Engineer: The target is a (2Fe-2S)-binding protein from a Deltaproteobacteria bacterium, possibly one domain of it. The binder is a nanobody. Both are numbered sequentially along the chain shown, not by an antibody scheme.

Target: MPVRFHFPDGQECEVESYSQLNLLAHAQIAERSVQSRCGGHRECGTCRVRIESGKVNEPSAEELELLHRAGAAPGMRLACQVFPESADPAGQPVVVRVPGEKFVDARGKSRR

Starting nanobody: EVQLVESGGGLVQAGGSLRLSCVASGITFSNRALAWYRQPPGNERDWVATIKKDRTLLADSVKGRFTVSRDNAKNTLYLQMNSLEPEDTATYYCWDYRNIIWGQGTLVTVSS

Folding the sequences together gives this model.
Amino acid sequence: MPVRFHFPDGQECEVESYSQLNLLAHAQIAERSVQSRCGGHRECGTCRVRIESGKVNEPSAEELELLHRAGAAPGMRLACQVFPESADPAGQPVVVRVPGEKFVDARGKSRR
Amino acid sequence: EVQLVESGGGLVQAGGSLRLSCVASGITFSNRALAWYRQPPGNERDWVATIKKDRTLLADSVKGRFTVSRDNAKNTLYLQMNSLEPEDTATYYCWDYRNIIWGQGTLVTVSS
Repeated sequence: MPVRFHFPDGQECEVESYSQLNLLAHAQIAERSVQSRCGGHRECGTCRVRIESGKVNEPSAEELELLHRAGAAPGMRLACQVFPESADPAGQPVVVRVPGEKFVDARGKSRR
Repeated sequence: EVQLVESGGGLVQAGGSLRLSCVASGITFSNRALAWYRQPPGNERDWVATIKKDRTLLADSVKGRFTVSRDNAKNTLYLQMNSLEPEDTATYYCWDYRNIIWGQGTLVTVSS
């Protein structure tokens, strides 16, 4: 099953899913980027994406705490913490919407 | 098909209590990460509480007043709300992190 990205410029990309790689890595394979100020270390909260469909890992308590401290909208996940689950032949692709807005780093340097 | 149905909302006076339920069909809740969100009138949805395996997380605004729990045998997620305040007025939704679905919501109105 692929990972399908919808970027804010209207472009769509598909990448073969690798369950051992997060969504930042999948975007890099597609030669696109998702913002990540901390480089994918679950520190900053800037790599927010919306998972529209497909099976992915459940968030850890630590990811949830960072998302909520950063004020993330419902349904958003940190791309650095999201891994597609193994493909099910009858399953759906993991569909990821990349927001166009730039997010403020949640580490002590942001207002909220 | 997967459905989430919230119930238990209503009009309650400040200081009162209310227990919300979210019943799932088409999936088994056992050990799944599930959440309550709320949408105050004219505002965006805010996170309230999450239950994941043997751990619960609560927003700071409701700590000490709300408790989240579930009954796996009944496929039901609960939100016990005590010491309600007018600021708790909102439509309350349950959320399934894995299937990426919302319920229809149940309205809670807290009068002063």

How does the starting design sit?

Analyst: All the binding predictions discussed here, structures and outcomes alike, come from computation, not from experiment. In the modelled complex, the nanobody covers an acidic helix and the loops beside it. From CDR2, R55 forms salt bridges with the target's E62 and E65, K52 forms one with E58, and T50 and L57 rest against L64. From CDR3, Y97 covers P59 and L64, R98 pairs with E85, N99 hydrogen-bonds to K55, I100 lies against I51 and E52, and W95 meets G75. A33 in CDR1 hydrogen-bonds to E58 through its backbone. In the framework, W47 hydrogen-bonds to H68, while Y37 and W102 sit against P74.

Engineer: Take A33 in CDR1. What does the substitution A33N do?

Analyst: A33 is a small residue whose backbone hydrogen-bonds to the target's E58. The mutant is a poorer predicted binder than the starting design, which stays the current lead. The model no longer settles on one placement, so N33's contacts can't be read. A bulkier, polar side chain may simply fit badly in this close-packed spot.

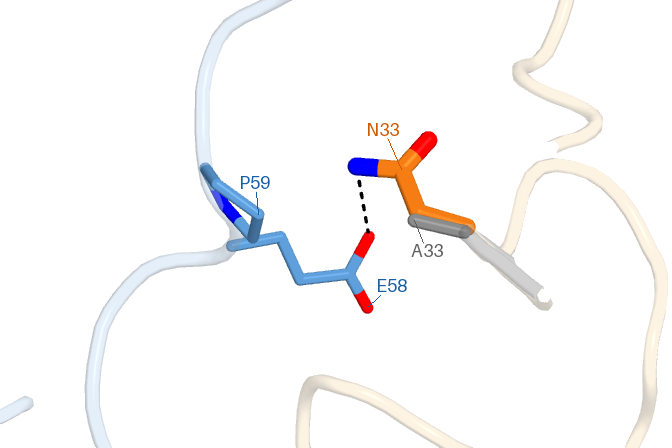
A33N, with the old side chain in gray, the new one in orange and target residues E58 and P59 in blue. In every panel, a dashed line is a polar contact in that particular model; some don't hold up in repeat predictions, and the text doesn't count them.

Engineer: Next, a pair: T50N in CDR2 and Y97H in CDR3. What do those residues touch?

Analyst: Both meet L64 on the target, and Y97 also covers P59. Together the substitutions are predicted to impair binding, and the current lead is unchanged. No reliable new contacts emerge. Histidine is smaller and more polar than tyrosine, so it probably covers P59 and L64 less well, but the pair can't be separated.

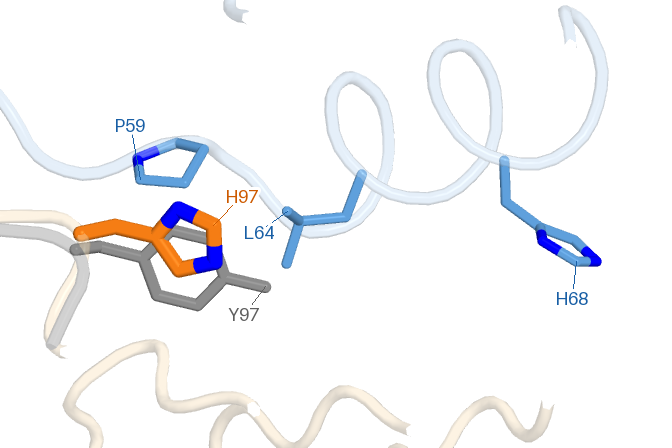
Y97H beside target residues P59, L64 and H68.

Engineer: What about R98D, alone, in CDR3?

Analyst: R98 holds a salt bridge with the target's E85. Predicted binding is reduced, so the lead keeps its arginine. The mutant's pose is uncertain, but the likely reason is charge: aspartate would put a negative group near E85 and E58, where repulsion replaces attraction.

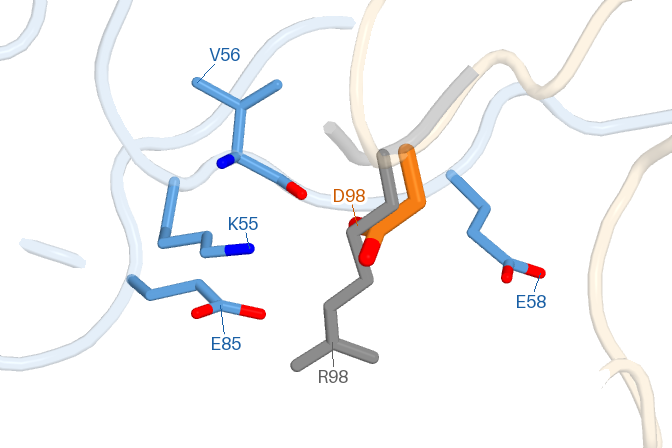
R98D beside target residues K55, V56, E58 and E85.

Engineer: Now three at once: R32K in CDR1, L57Y in CDR2 and R98W in CDR3.

Analyst: R32 only grazes E58, L57 lies against L64, and R98 bridges to E85. Against the current lead, this mutant is a poorer predicted binder, and none of the three is kept. Its contacts are unresolved. Tryptophan can't replace the lost charge pairing with E85, which may contribute, though any of the three could be responsible.

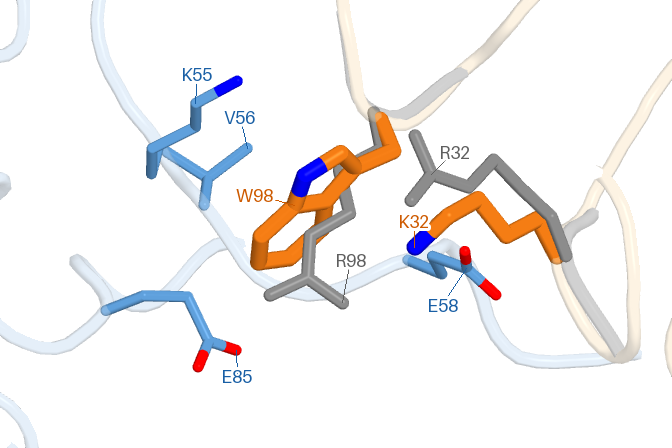
R98W and R32K, with target residues K55, V56, E58 and E85.

Engineer: Another triple: K52P and R55E in CDR2, with R98G in CDR3. What is at stake there?

Analyst: Three basic residues facing acidic ones. K52 pairs with E58, R55 with E62 and E65 while also touching A61, and R98 with E85. The combination is predicted to impair binding, and the lead stands. The model finds no dependable arrangement for it. Removing three positive charges, and adding a negative one at 55, plausibly costs much of the attraction to this acidic surface.

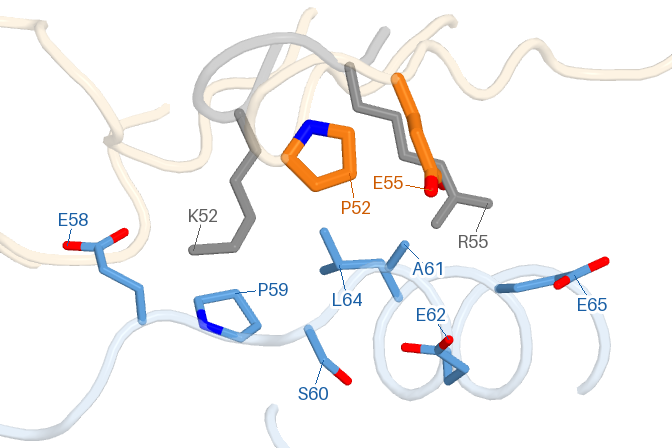
K52P and R55E facing target residues E58, P59, S60, A61, E62, L64 and E65.

Engineer: Then N31Y in CDR1, T50S in CDR2 and Y97R in CDR3.

Analyst: N31 makes slight contact with E58, T50 touches L64, and Y97 covers P59 and L64. Predicted binding is reduced once more, leaving the current lead in place. How the new side chains would sit is unclear. Arginine at 97 trades an aromatic surface for a charge facing the nonpolar P59 and L64, a likely but unisolated cost.

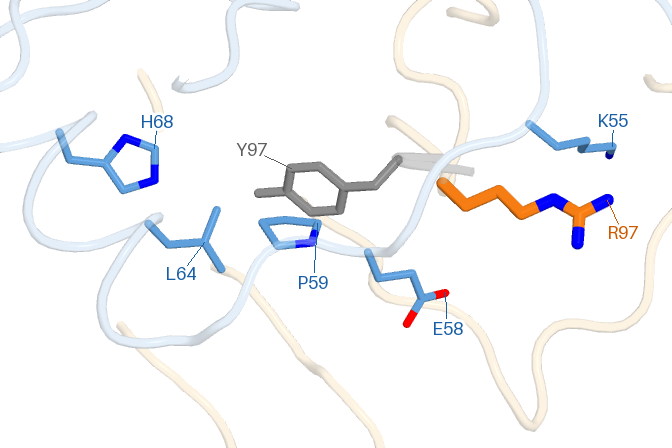
Y97R laid onto the earlier design's pose, with target residues K55, E58, P59, L64 and H68.

Engineer: Consider R32K in CDR1 together with T50D in CDR2.

Analyst: R32 has only marginal contact with E58, and T50 sits against L64. This mutant is a far better predicted binder and becomes the current lead, carrying K32 and D50. D50 keeps the contact with L64 and adds a hydrogen bond to H68, while K32 forms a salt bridge with E58. K52 gives up its own bridge to E58. An acidic side chain suits the histidine, which probably helps, but the two substitutions aren't tested apart.

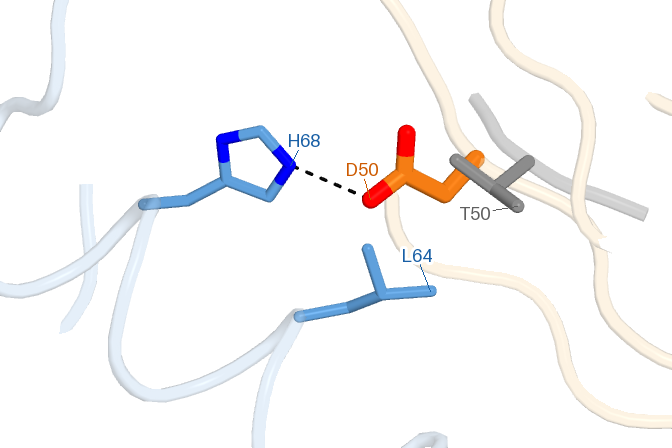
T50D beside target residues L64 and H68.

Engineer: From that lead, what follows from N31V in CDR1 and R55S in CDR2?

Analyst: N31 still only brushes E58, whereas R55 touches A61 and bridges to E62 and E65. Predicted binding is much reduced, so both substitutions are dropped. V31 keeps the slight contact, but S55 has no lasting hold on the target. K52 also leaves P59, and L57 leaves L64. Serine is short and uncharged, so losing the bridges to the two glutamates is a likely cause.

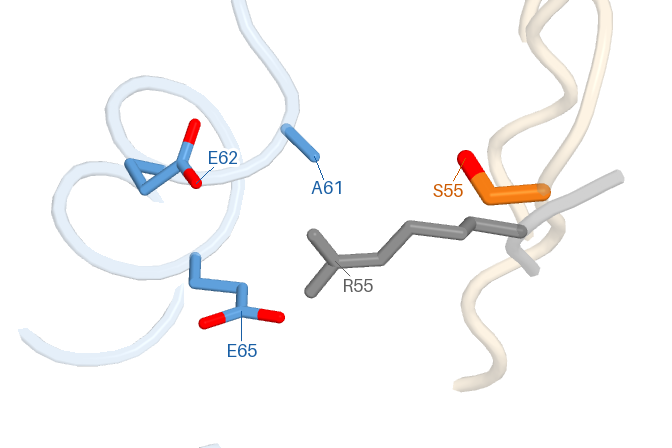
R55S facing target residues A61, E62 and E65.

Engineer: And N31G by itself?

Analyst: N31 has just that light contact with E58. Even so, the substitution is predicted to impair binding severely, and N31 stays in the lead. G31 touches nothing steadily, and the neighboring K32 loses its salt bridge with E58. N99 gains a hydrogen bond to K55, and R98 moves away from that like-charged lysine. Glycine's flexibility may loosen the loop that positions K32, though these contacts don't fully explain so large a drop.

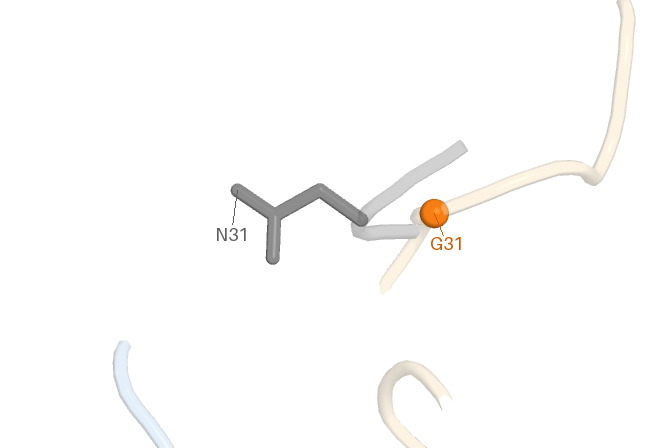
N31G, with no target residue close enough to be drawn.

Engineer: In CDR3, try N99M with I100W.

Analyst: N99 lightly touches G54 and K55, and I100 lies against I51 and E52. The mutant is a much poorer predicted binder than the current lead, which is retained. The model can't place it firmly. Two larger side chains side by side may crowd this part of the interface, but which one matters more is unknown.

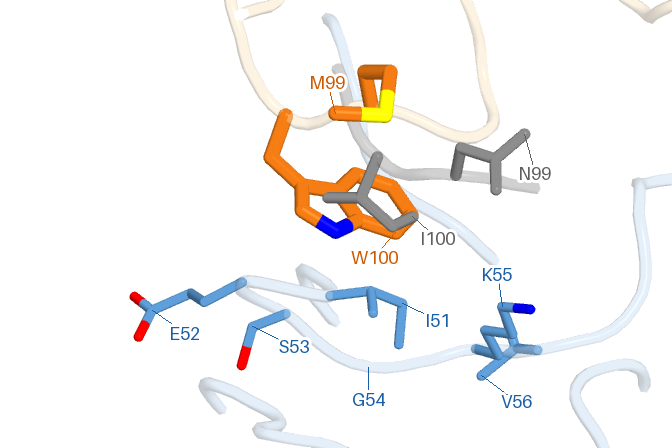
I100W and N99M near target residues I51, E52, S53, G54, K55 and V56.

Engineer: At the same position, what about I100R alone?

Analyst: I100 offers only nonpolar contact, to I51 and E52. With arginine there, predicted binding is improved, and R100 joins the lead. Its side chain hydrogen-bonds to the backbone of I51 and G54 while still lying against I51. Elsewhere, K52 regains its salt bridge with E58 as K32 loses its own, and A33 leaves P59. Arginine is long and polar, so it can probably satisfy exposed backbone groups that isoleucine can't.

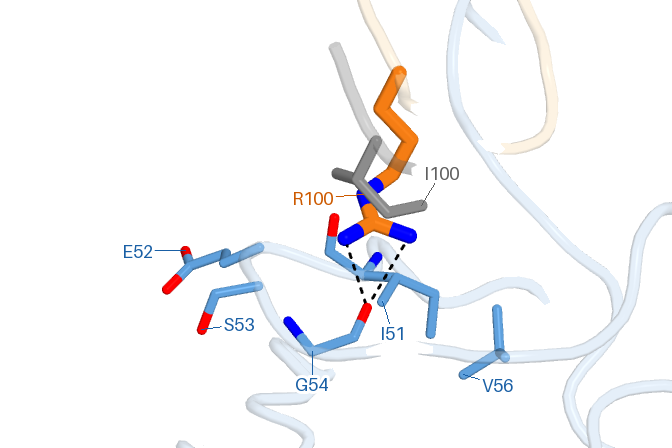
I100R beside target residues I51, E52, S53, G54 and V56.

Engineer: Now D50N in CDR2, with Y97R and R98K in CDR3.

Analyst: D50 touches L64 and hydrogen-bonds to H68, Y97 covers P59 and L64, and R98 touches E58 while bridging to E85. Together these substitutions are predicted to impair binding strongly, and the lead doesn't change. No trustworthy contacts can be assigned. R98K keeps the positive charge, so the loss of the aromatic ring at 97 or the acid at 50 is a likelier source, without proof of which.

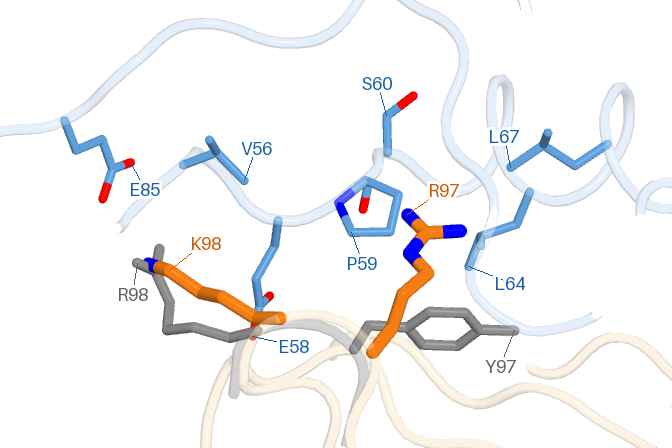
Y97R and R98K laid onto the earlier design's pose, with target residues V56, E58, P59, S60, L64, L67 and E85.

Engineer: What about two neighbors in CDR2, L57T and L58Y?

Analyst: L57 rests on L64 and E65, while L58 only skims R111. Predicted binding falls far below that of the current lead, which keeps both leucines. The new side chains have no settled position. Threonine is smaller and more polar than leucine, so it probably covers L64 less well, though L58Y may share the blame.

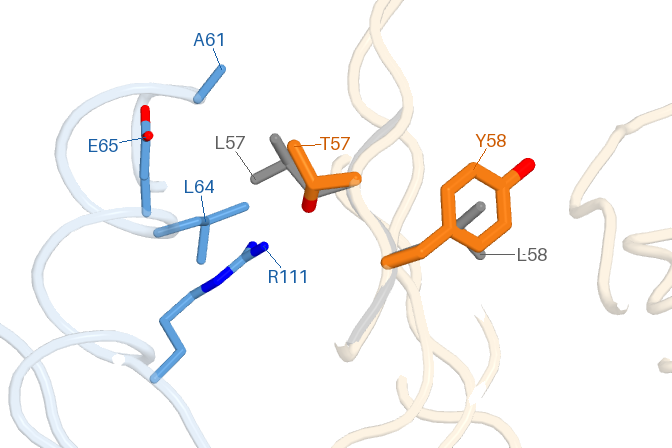
L57T and L58Y laid onto the earlier design's pose, with target residues A61, L64, E65 and R111.

Engineer: L57T again, this time with K32R in CDR1?

Analyst: L57 has the same contacts with L64 and E65, and K32 now has little contact with E58. This mutant too is a far poorer predicted binder, and the lead is kept. Its interface remains undefined. K32R preserves charge, so the weaker nonpolar cover from threonine is the more likely problem, but the pairing leaves doubt.

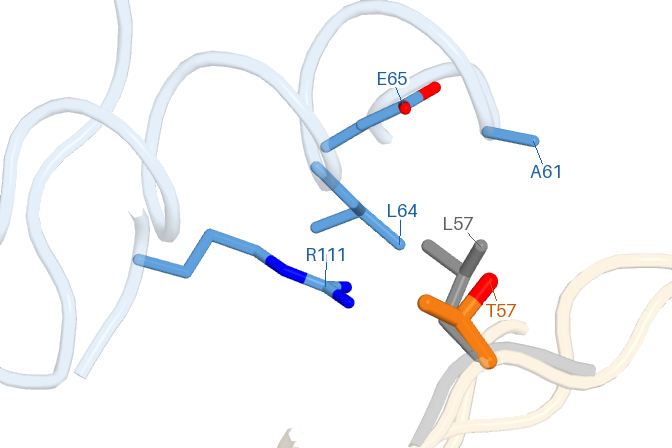
L57T laid onto the earlier design's pose, with target residues A61, L64, E65 and R111.

Engineer: Next, F29I in CDR1, K52T in CDR2 and R98Y in CDR3.

Analyst: F29 has no steady contact with the target. K52 bridges to E58, hydrogen-bonds to the backbone of P59 and touches P59 and S60. R98 touches E58 and bridges to E85. The triple is predicted to improve binding, so I29, T52 and Y98 enter the current lead. I29 still touches nothing, T52 meets A61, and Y98 lies against E58 and E85 with a hydrogen bond to E85. K32 takes up the salt bridge with E58, A33 returns to P59, L57 reaches A61, and D96 is no longer close to the like-charged E58. Tyrosine can offer both ring contact and a hydrogen bond, which may offset the lost charge, but no single substitution earns the credit.

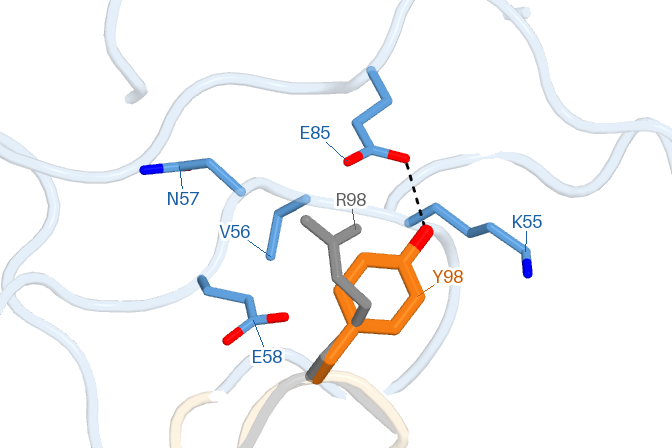
R98Y beside target residues K55, V56, N57, E58 and E85.

Engineer: And K32S in CDR1, D50A in CDR2 and Y97V in CDR3?

Analyst: K32 bridges to E58, D50 touches L64 and hydrogen-bonds to H68, and Y97 covers P59 and L64. Predicted binding is sharply reduced, and the current lead stays as it is. The mutant has no well-defined pose. Serine and alanine can't supply the charges they replace, and valine has no aromatic ring, so several favorable contacts are probably lost together.

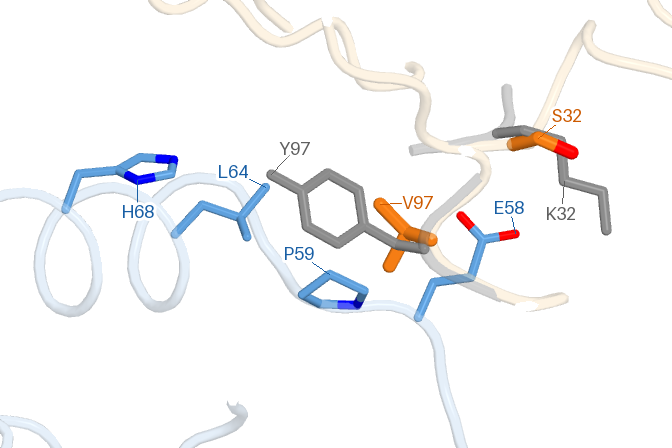
Y97V and K32S laid onto the earlier design's pose, with target residues E58, P59, L64 and H68.

Engineer: Which design comes out best overall?

Analyst: The one carrying F29I, R32K, T50D, K52T, R98Y and I100R. It is a far better predicted binder than the starting design.

Final nanobody: EVQLVESGGGLVQAGGSLRLSCVASGITISNKALAWYRQPPGNERDWVADITKDRTLLADSVKGRFTVSRDNAKNTLYLQMNSLEPEDTATYYCWDYYNRIWGQGTLVTVSS

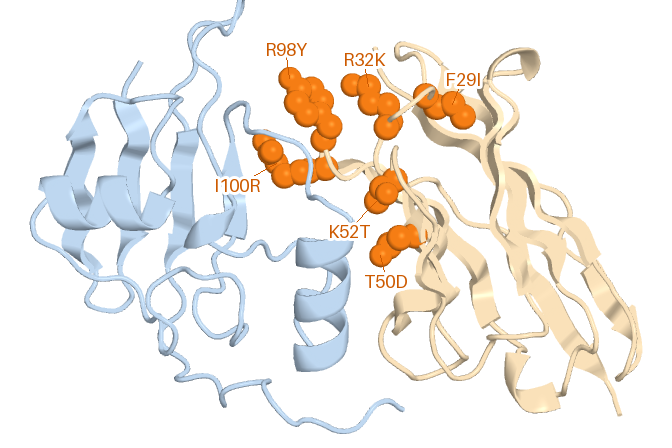
The whole final complex, with the target pale blue, the binder pale orange and the side chains that differ from the start as orange spheres.

Engineer: So what does this target want from a binder?

Analyst: The predictions favor matching its acidic patches and covering the nonpolar spots between them. At 55, they favor a basic side chain facing E62 and E65; glutamate and serine both appear in weaker mutants, though never alone. At 32, lysine can pair with E58. At 50, aspartate suits H68, while asparagine, serine and alanine occur only in losing combinations.

Nonpolar cover matters too. Leucine at 57 and tyrosine at 97 lie over L64, and every mutant that replaces either is predicted to be worse, always with other substitutions present. At 100, arginine is favored on its own evidence, reaching the backbone of I51 and G54. At 98, arginine or tyrosine can engage E85, but aspartate alone is unfavorable. Position 52 tolerates threonine in the final combination, so its lysine isn't essential there.

The predictions also advise keeping A33 small and leaving N31 alone, since A33N and N31G each lose by themselves. W47 against H68, and Y37 and W102 against P74, are never varied, so their importance is untested. Above all, avoid adding negative charge opposite E58, E62, E65 or E85, or swapping the nonpolar cover over L64 for small or charged side chains.